Interviewer: The target is an SH3 domain-containing protein from Streptomyces.

Target sequence: MNRVVRLFTAGAALALAAAVQMAPTATAAETAACGVSAPDRDTRSYGQYFTQDVYLRNGPGWECDIIGQATTANNVDYHCTTGGFTYLRTASTKYGWVYNGYLVNGGTNVQC

Starting binder: QSPKVQKRTVKLLRKVEKGTITKEEADELLQLVEKYAKHDKIFFDSLSAVLADIFPEEVEAFKKKGKSVKDRKGMLEFIKIIIKKALS

The predicted pose of the binder on its target:
């Protein structure tokens, strides 16, 4: 079986494959596109927070642009997660993706 | 600015991971880390998480030696180690 799982230039590099398509497993990983927002699927209201000051990014990955920042004083409404990042809104109406390791409870478990 | 520098730093760290970084690029990476991680806490903390995410086995080995990428000396030492491996 070779569920390629994804998909391009696969032959070569290993595509870092082991990592490219899929962090959990080999497919081009659940690669996230940058420049994206996500729906508010987590039905909890505000009440969450960052465990440290953070960059807000325009997509769920370290390579995505940093579009702002927020502090531990912000009240946070989680929307959904993918790629190890949670899309969220602050009470000060900033939106962005933040690494789950910086979020109380590890972010949301509601998938985008 | 720090956000653009962080993006460049991530790109250079990916080149270290792939083994495609040049000596000149490695020097740039060290200079950026030394310059920005000292005075910008969010930059520093983000970089620490990037290292743990991109190099999880290497960070774990470093931690077993009683060292950490969550302090500035440790972070710089770790980056020098992974550069040396990539250039050798």
């Amino acid at each position: 079986m070779n569920r390629v799982v994804r998909l391009f230039t696969a032959g070569a590099a290993l595509a870092l494959a082991a990592a490219v398509q899929m962090a959990p497993t080999a497919t081009a990983a659940e690669t996230a596109a940058c420049g994206v927002s996500a729906p508010d699927r987590d039905t909890r209201s505000y009440g969450q927070y960052f465990t440290q000051d953070v960059y807000l990014r325009n997509g769920p990955g370290w390579e995505c642009d940093i579009i702002g920042q927020a502090t531990t004083a912000n009240n946070v409404d989680y929307h959904c997660t993918t790629g190890g990042f949670t899309y969220l809104r602050t009470a000060s109406t900033k939106y962005g993706w933040v690494y789950n390791g910086y979020l109380v409870n590890g972010g949301t478990n509601v998938q985008c | 600015q720090s956000p653009k520098v962080q993006k460049r730093t991530v790109k250079l760290l990916r080149k270290v991971e792939k083994g495609t970084i040049t000596k000149e690029e490695a020097d740039e990476l060290l200079q950026l880390v030394e310059k920005y991680a000292k005075h910008d806490k969010i930059f520093f903390d983000s970089l620490s998480a990037v290292l743990a995410d991109i190099f999880p086995e290497e960070v774990e080995a470093f931690k077993k030696k009683g060292k950490s990428v969550k302090d500035r000396k440790g972070m710089l030492e770790f980056i020098k180690i992974i550069i040396k491996k990539a250039l050798s």

All structures and changes in binding described here are predictions, not measurements.

What happens when the binder's third helix takes D to G at position 53?

Designer: Predicted affinity decreases. Binder D53 hydrogen-bonds to target W62 and rests against it, while the glycine variant has no reliable placement. Removing the side chain probably costs those contacts, and glycine may also loosen the helix. The starting binder remains the baseline.

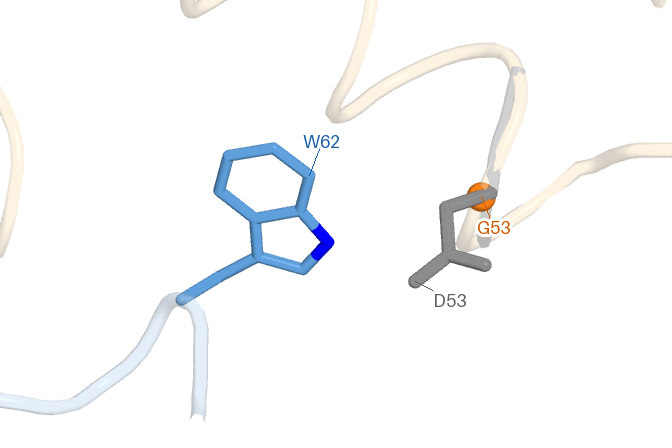
D to G at position 53 beside target W62, with the old side chain gray, the new residue orange and the target blue. Here and below, any dashes link polar atoms that lie close in one sampled model; the text goes by what most predictions agree on, which may be fewer bonds.

Interviewer: What about Q to R at position 6, R to Y at 14 and I to V at 42?

Designer: The modelled interface deteriorates sharply. In the baseline's first helix, Q6 lies against target Y55 and I66, and R14 forms a salt bridge with target E63. In the third, I42 covers target D53, V54, Y55 and Q69. The new contacts are uncertain, though tyrosine lacks the charge for that bridge.

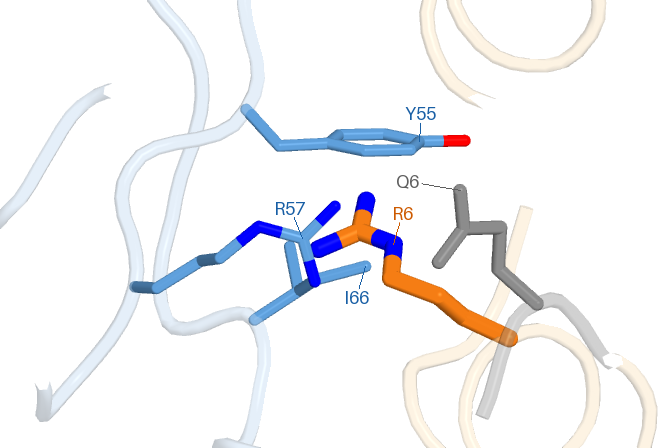
Q to R at position 6, overlaid on the baseline near target Y55, R57 and I66.

Interviewer: Suppose I to V at position 42 comes with K to E at 18 and D to E at 53.

Designer: Predicted affinity decreases greatly, and no clear binding mode emerges. Binder K18, in the first helix, has no stable partner to lose. Valine shortens the side chain facing target Y55 and glutamate lengthens the one facing target W62, so either could spoil the fit, but their effects cannot be separated.

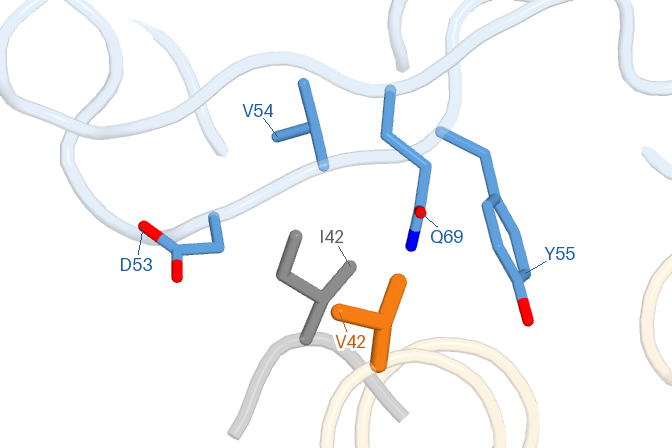
I to V at position 42, with target D53, V54, Y55 and Q69.

Interviewer: How does D to L at position 40, in a binder loop, fare?

Designer: It is predicted to impair binding. D40 only grazes target Y55 and the variant's placement is uncertain, so contacts explain little. Aspartate often stabilizes the start of a helix, a role leucine might fail to fill here.

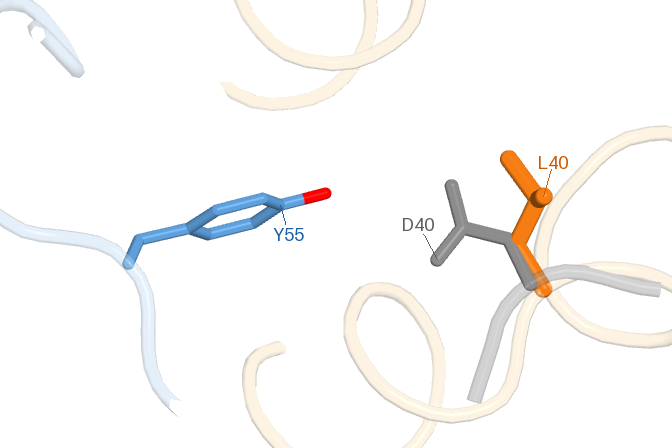
D to L at position 40, overlaid on the baseline beside target Y55.

Interviewer: And F to L at position 43, in the third helix?

Designer: Predicted affinity decreases, with no dependable arrangement on the target. Binder F43 makes only a glancing contact with target Y55. Its ring may instead support the binder's own helices in a way leucine cannot.

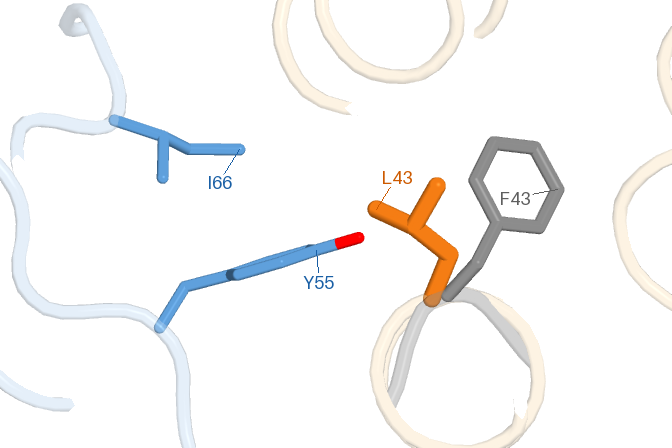
F to L at position 43, overlaid on the baseline near target Y55 and I66.

Interviewer: What comes of S to V at position 2, Q to E at 6 and F to W at 43?

Designer: A large decrease in predicted affinity, with the new contacts unresolved. Binder S2, in the first helix, and F43 both skim target Y55, while Q6 sits against it. Added bulk and charge around that ring may be hard to accommodate, though no single mutation can be blamed.

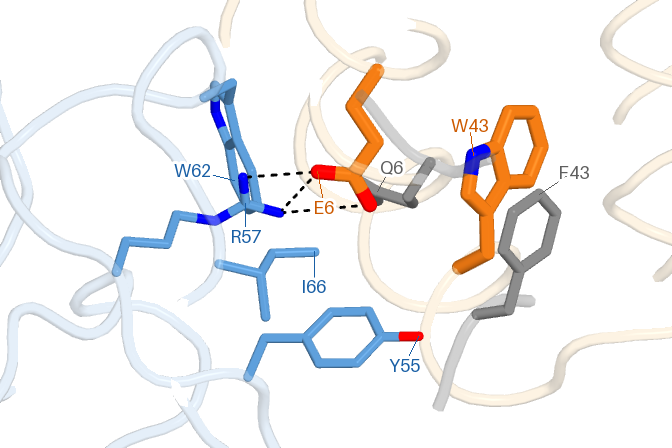
Q to E at position 6 and F to W at 43, with target Y55, R57, W62 and I66.

Interviewer: Take S to L at position 2, Q to V at 6 and I to Q at 42.

Designer: That design is predicted to impair binding severely. All three original residues meet target Y55, S2 only faintly, and the variant finds no settled position. Plausibly, valine lacks the reach of binder Q6, and glutamine is too polar to replace I42.

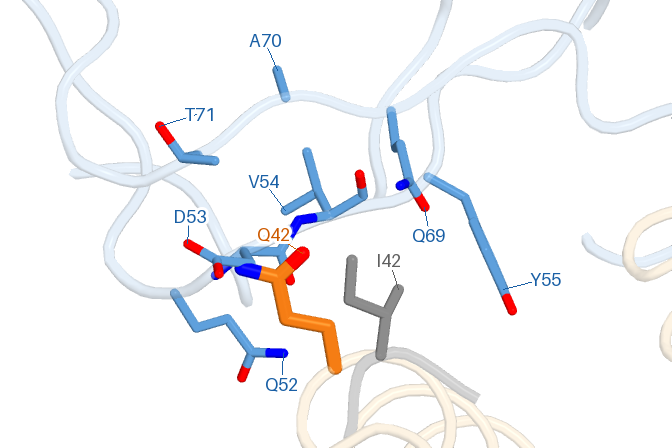
I to Q at position 42, overlaid on the baseline near target D53, V54, Y55 and Q69.

Interviewer: What does A to M at position 49 do?

Designer: The modelled interface deteriorates badly. Binder A49, in the third helix, tucks its methyl group among target W62, Y99 and Y102. The variant cannot be placed reliably, but methionine is probably too long for the space between those aromatic rings.

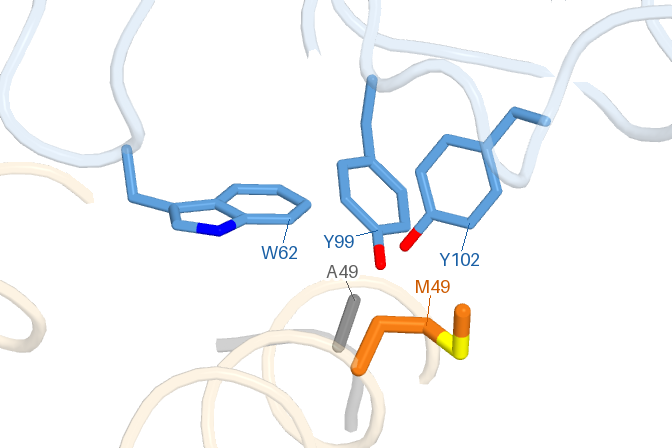
A to M at position 49, with target W62, Y99 and Y102.

Interviewer: How about K to Y at position 7, R to V at 14 and S to M at 46?

Designer: Predicted affinity decreases steeply, leaving the geometry in doubt. On the binder's first helix, K7 and R14 pair with target D65 and E63, respectively, and neutral replacements cannot keep those salt bridges. Binder S46, in the third helix, lies against target Y55, so methionine may add crowding.

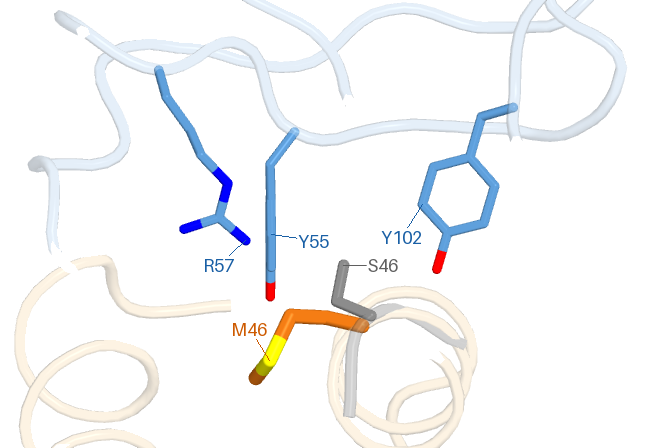
S to M at position 46, overlaid on the baseline near target Y55, R57 and Y102.

Interviewer: And D to Q at position 45, in the third helix?

Designer: Predicted affinity is essentially unchanged. Both residues lean on target Q52 and make a backbone hydrogen bond to target Y102, which suggests the negative charge is dispensable. The mutation is not carried forward.

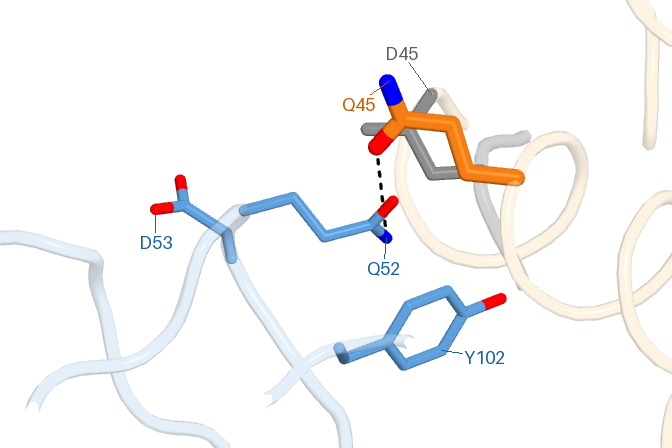
D to Q at position 45, with target Q52, D53 and Y102.

Interviewer: What follows from I to R at position 42?

Designer: It is predicted to impair binding heavily. Binder I42 offers a compact, nonpolar surface to target D53, V54, Y55 and Q69, most of which lie in strands. Long, charged arginine yields no convincing complex, perhaps because it cannot lie as snugly there.

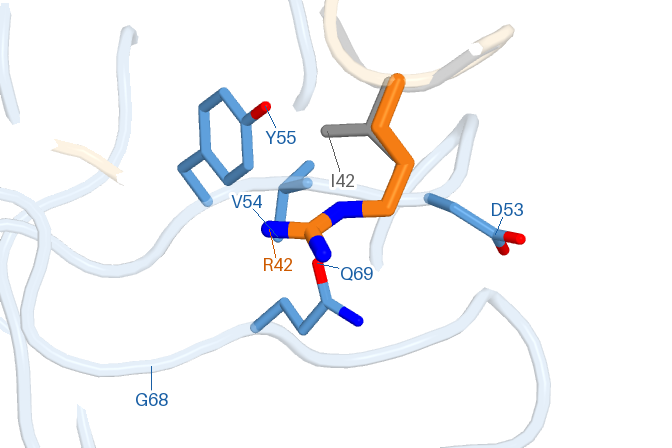
I to R at position 42, overlaid on the baseline near target D53, V54, Y55 and Q69.

Interviewer: What if the only mutation is Q to L at position 6?

Designer: The modelled interface deteriorates markedly. Binder Q6 touches target Y55 and I66, which might seem good partners for leucine, yet the variant has no well-defined placement. I infer that glutamine's polar tip or its shape matters.

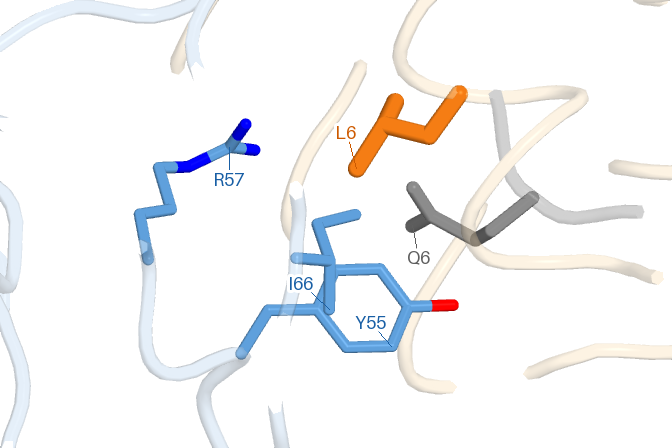
Q to L at position 6, with target Y55, R57 and I66.

Interviewer: Consider R to L at position 14, D to K at 45 and S to R at 46.

Designer: Predicted affinity decreases by a wide margin. The original residues contact target E63, Q52 and Y55, respectively, and their replacements cannot be located with confidence. Losing the salt bridge and putting a bulky, positive side chain near target Y55 and R57 are both possible causes.

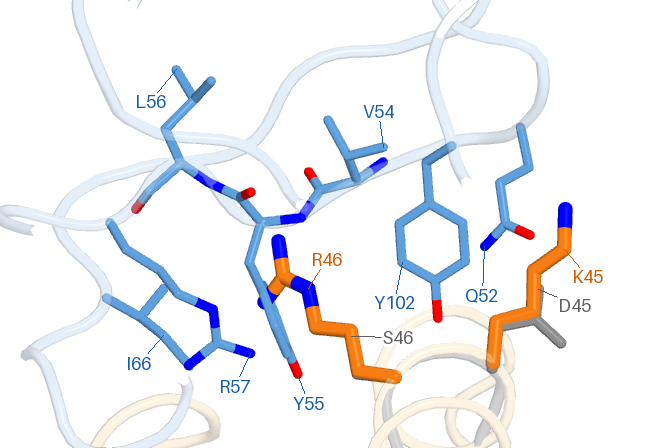
S to R at position 46 and D to K at 45, overlaid on the baseline near target Q52, Y55, R57 and Y102.

Interviewer: What about D to L at position 45, A to G at 49 and S to Q at 88?

Designer: The modelled interface improves, and this design becomes the baseline. The binder shifts, and L45 keeps the old contacts while adding a backbone hydrogen bond to target Q52. G49 trades alanine's aromatic contacts for a backbone hydrogen bond to target Y102. Position 88, at the binder's tail, has no lasting contact before or after. Removing the methyl group may let the helix approach more closely, but the credit belongs to the combination.

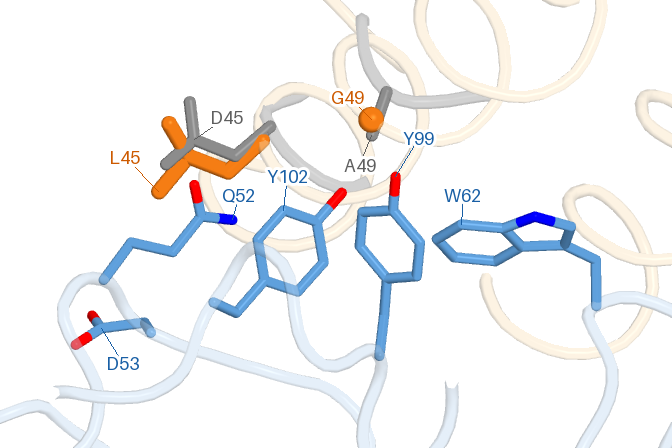
D to L at position 45 and A to G at 49, with target Q52, D53, W62, Y99 and Y102.

Interviewer: From that baseline, what does F to V at position 43 do?

Designer: Predicted affinity decreases sharply, and the binding mode becomes unclear. The faint contact between binder F43 and target Y55 hardly accounts for that. As with leucine, a smaller side chain may leave the binder's own packing incomplete.

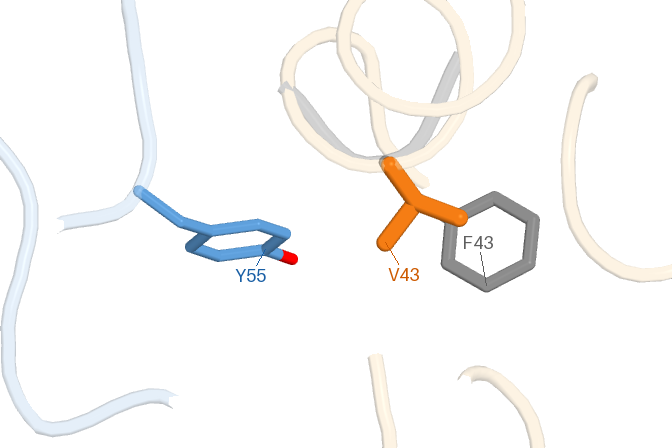
F to V at position 43, beside target Y55.

Interviewer: And D to M at position 53?

Designer: This mutation is predicted to impair binding greatly. Binder D53 now rests against target Y99 as well as W62, still hydrogen-bonding to the latter. Methionine gives no trustworthy placement. Like glycine, it lacks a good side-chain acceptor, which points to that hydrogen bond as important.

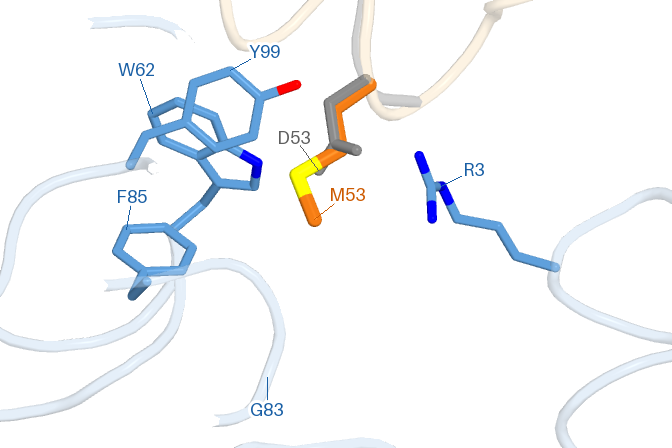
D to M at position 53, overlaid on the baseline near target R3, W62, F85 and Y99.

Interviewer: How does P to S at position 3, in the first helix, compare?

Designer: Predicted affinity holds about level. Serine keeps proline's contact with target I66 and adds a hydrogen bond to its backbone as the binder shifts. That bond may merely replace one with water. The baseline keeps P3.

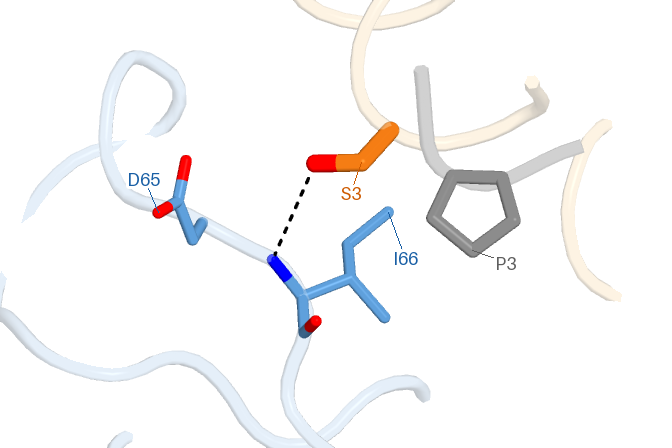
P to S at position 3, with target D65 and I66.

Interviewer: What happens with V to P at position 50, in the third helix?

Designer: Predicted affinity increases substantially, and the mutation is kept. Proline lies against target W62, as valine does. Meanwhile, binder V10 loses touch with target W62 and E63, and binder S46 loses a hydrogen bond to target R57, so the contacts do not explain the gain. Proline may bend the helix beside G49, leaving backbone carbonyls free to meet the target.

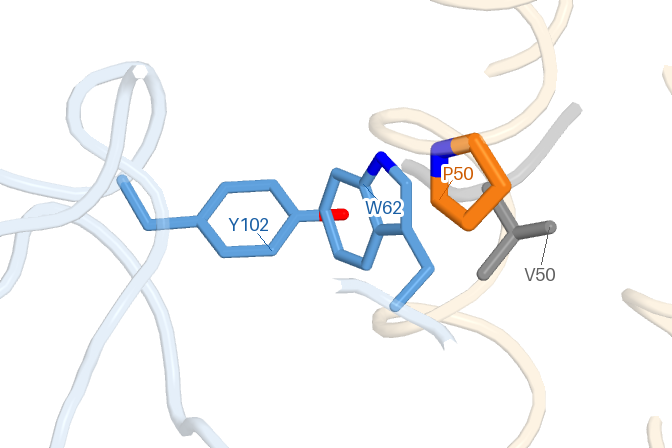
V to P at position 50, with target W62 and Y102.

Interviewer: Which design is best overall?

Designer: The one combining D to L at position 45, A to G at 49, V to P at 50 and S to Q at 88. It is predicted to improve binding greatly over the start, and its interface is modelled with confidence.

Final binder: QSPKVQKRTVKLLRKVEKGTITKEEADELLQLVEKYAKHDKIFFLSLSGPLADIFPEEVEAFKKKGKSVKDRKGMLEFIKIIIKKALQ

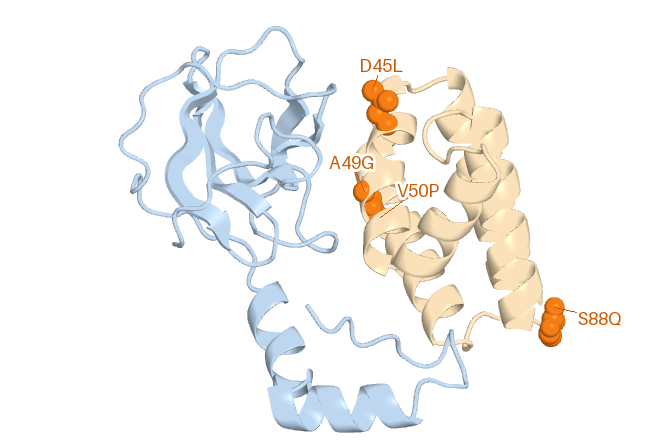
The whole final complex, with the target pale blue, the binder pale orange and the side chains that differ from the start as orange spheres.

Interviewer: What does this target want from a binder?

Designer: The predictions favor a close fit around its aromatic residues. Near target Y55, that means nonpolar I42, polar Q6 and probably a small residue at binder position 46. In the final model, Q6 also hydrogen-bonds to target R57. Target W62 is best served by binder P50 for packing and D53 as a hydrogen-bond acceptor. Target Y102 hydrogen-bonds with binder S48 and the backbone of L45, S46 and G49, with some freedom in the side chain at 45.

Positive K7 and R14 on the binder complement target D65 and E63, although neither is mutated alone. The predictions also favor keeping binder D40 and F43 despite their sparse contacts. They disfavor bulk at 49, arginine at 42, leucine at 6 and giving up the aspartate at 53.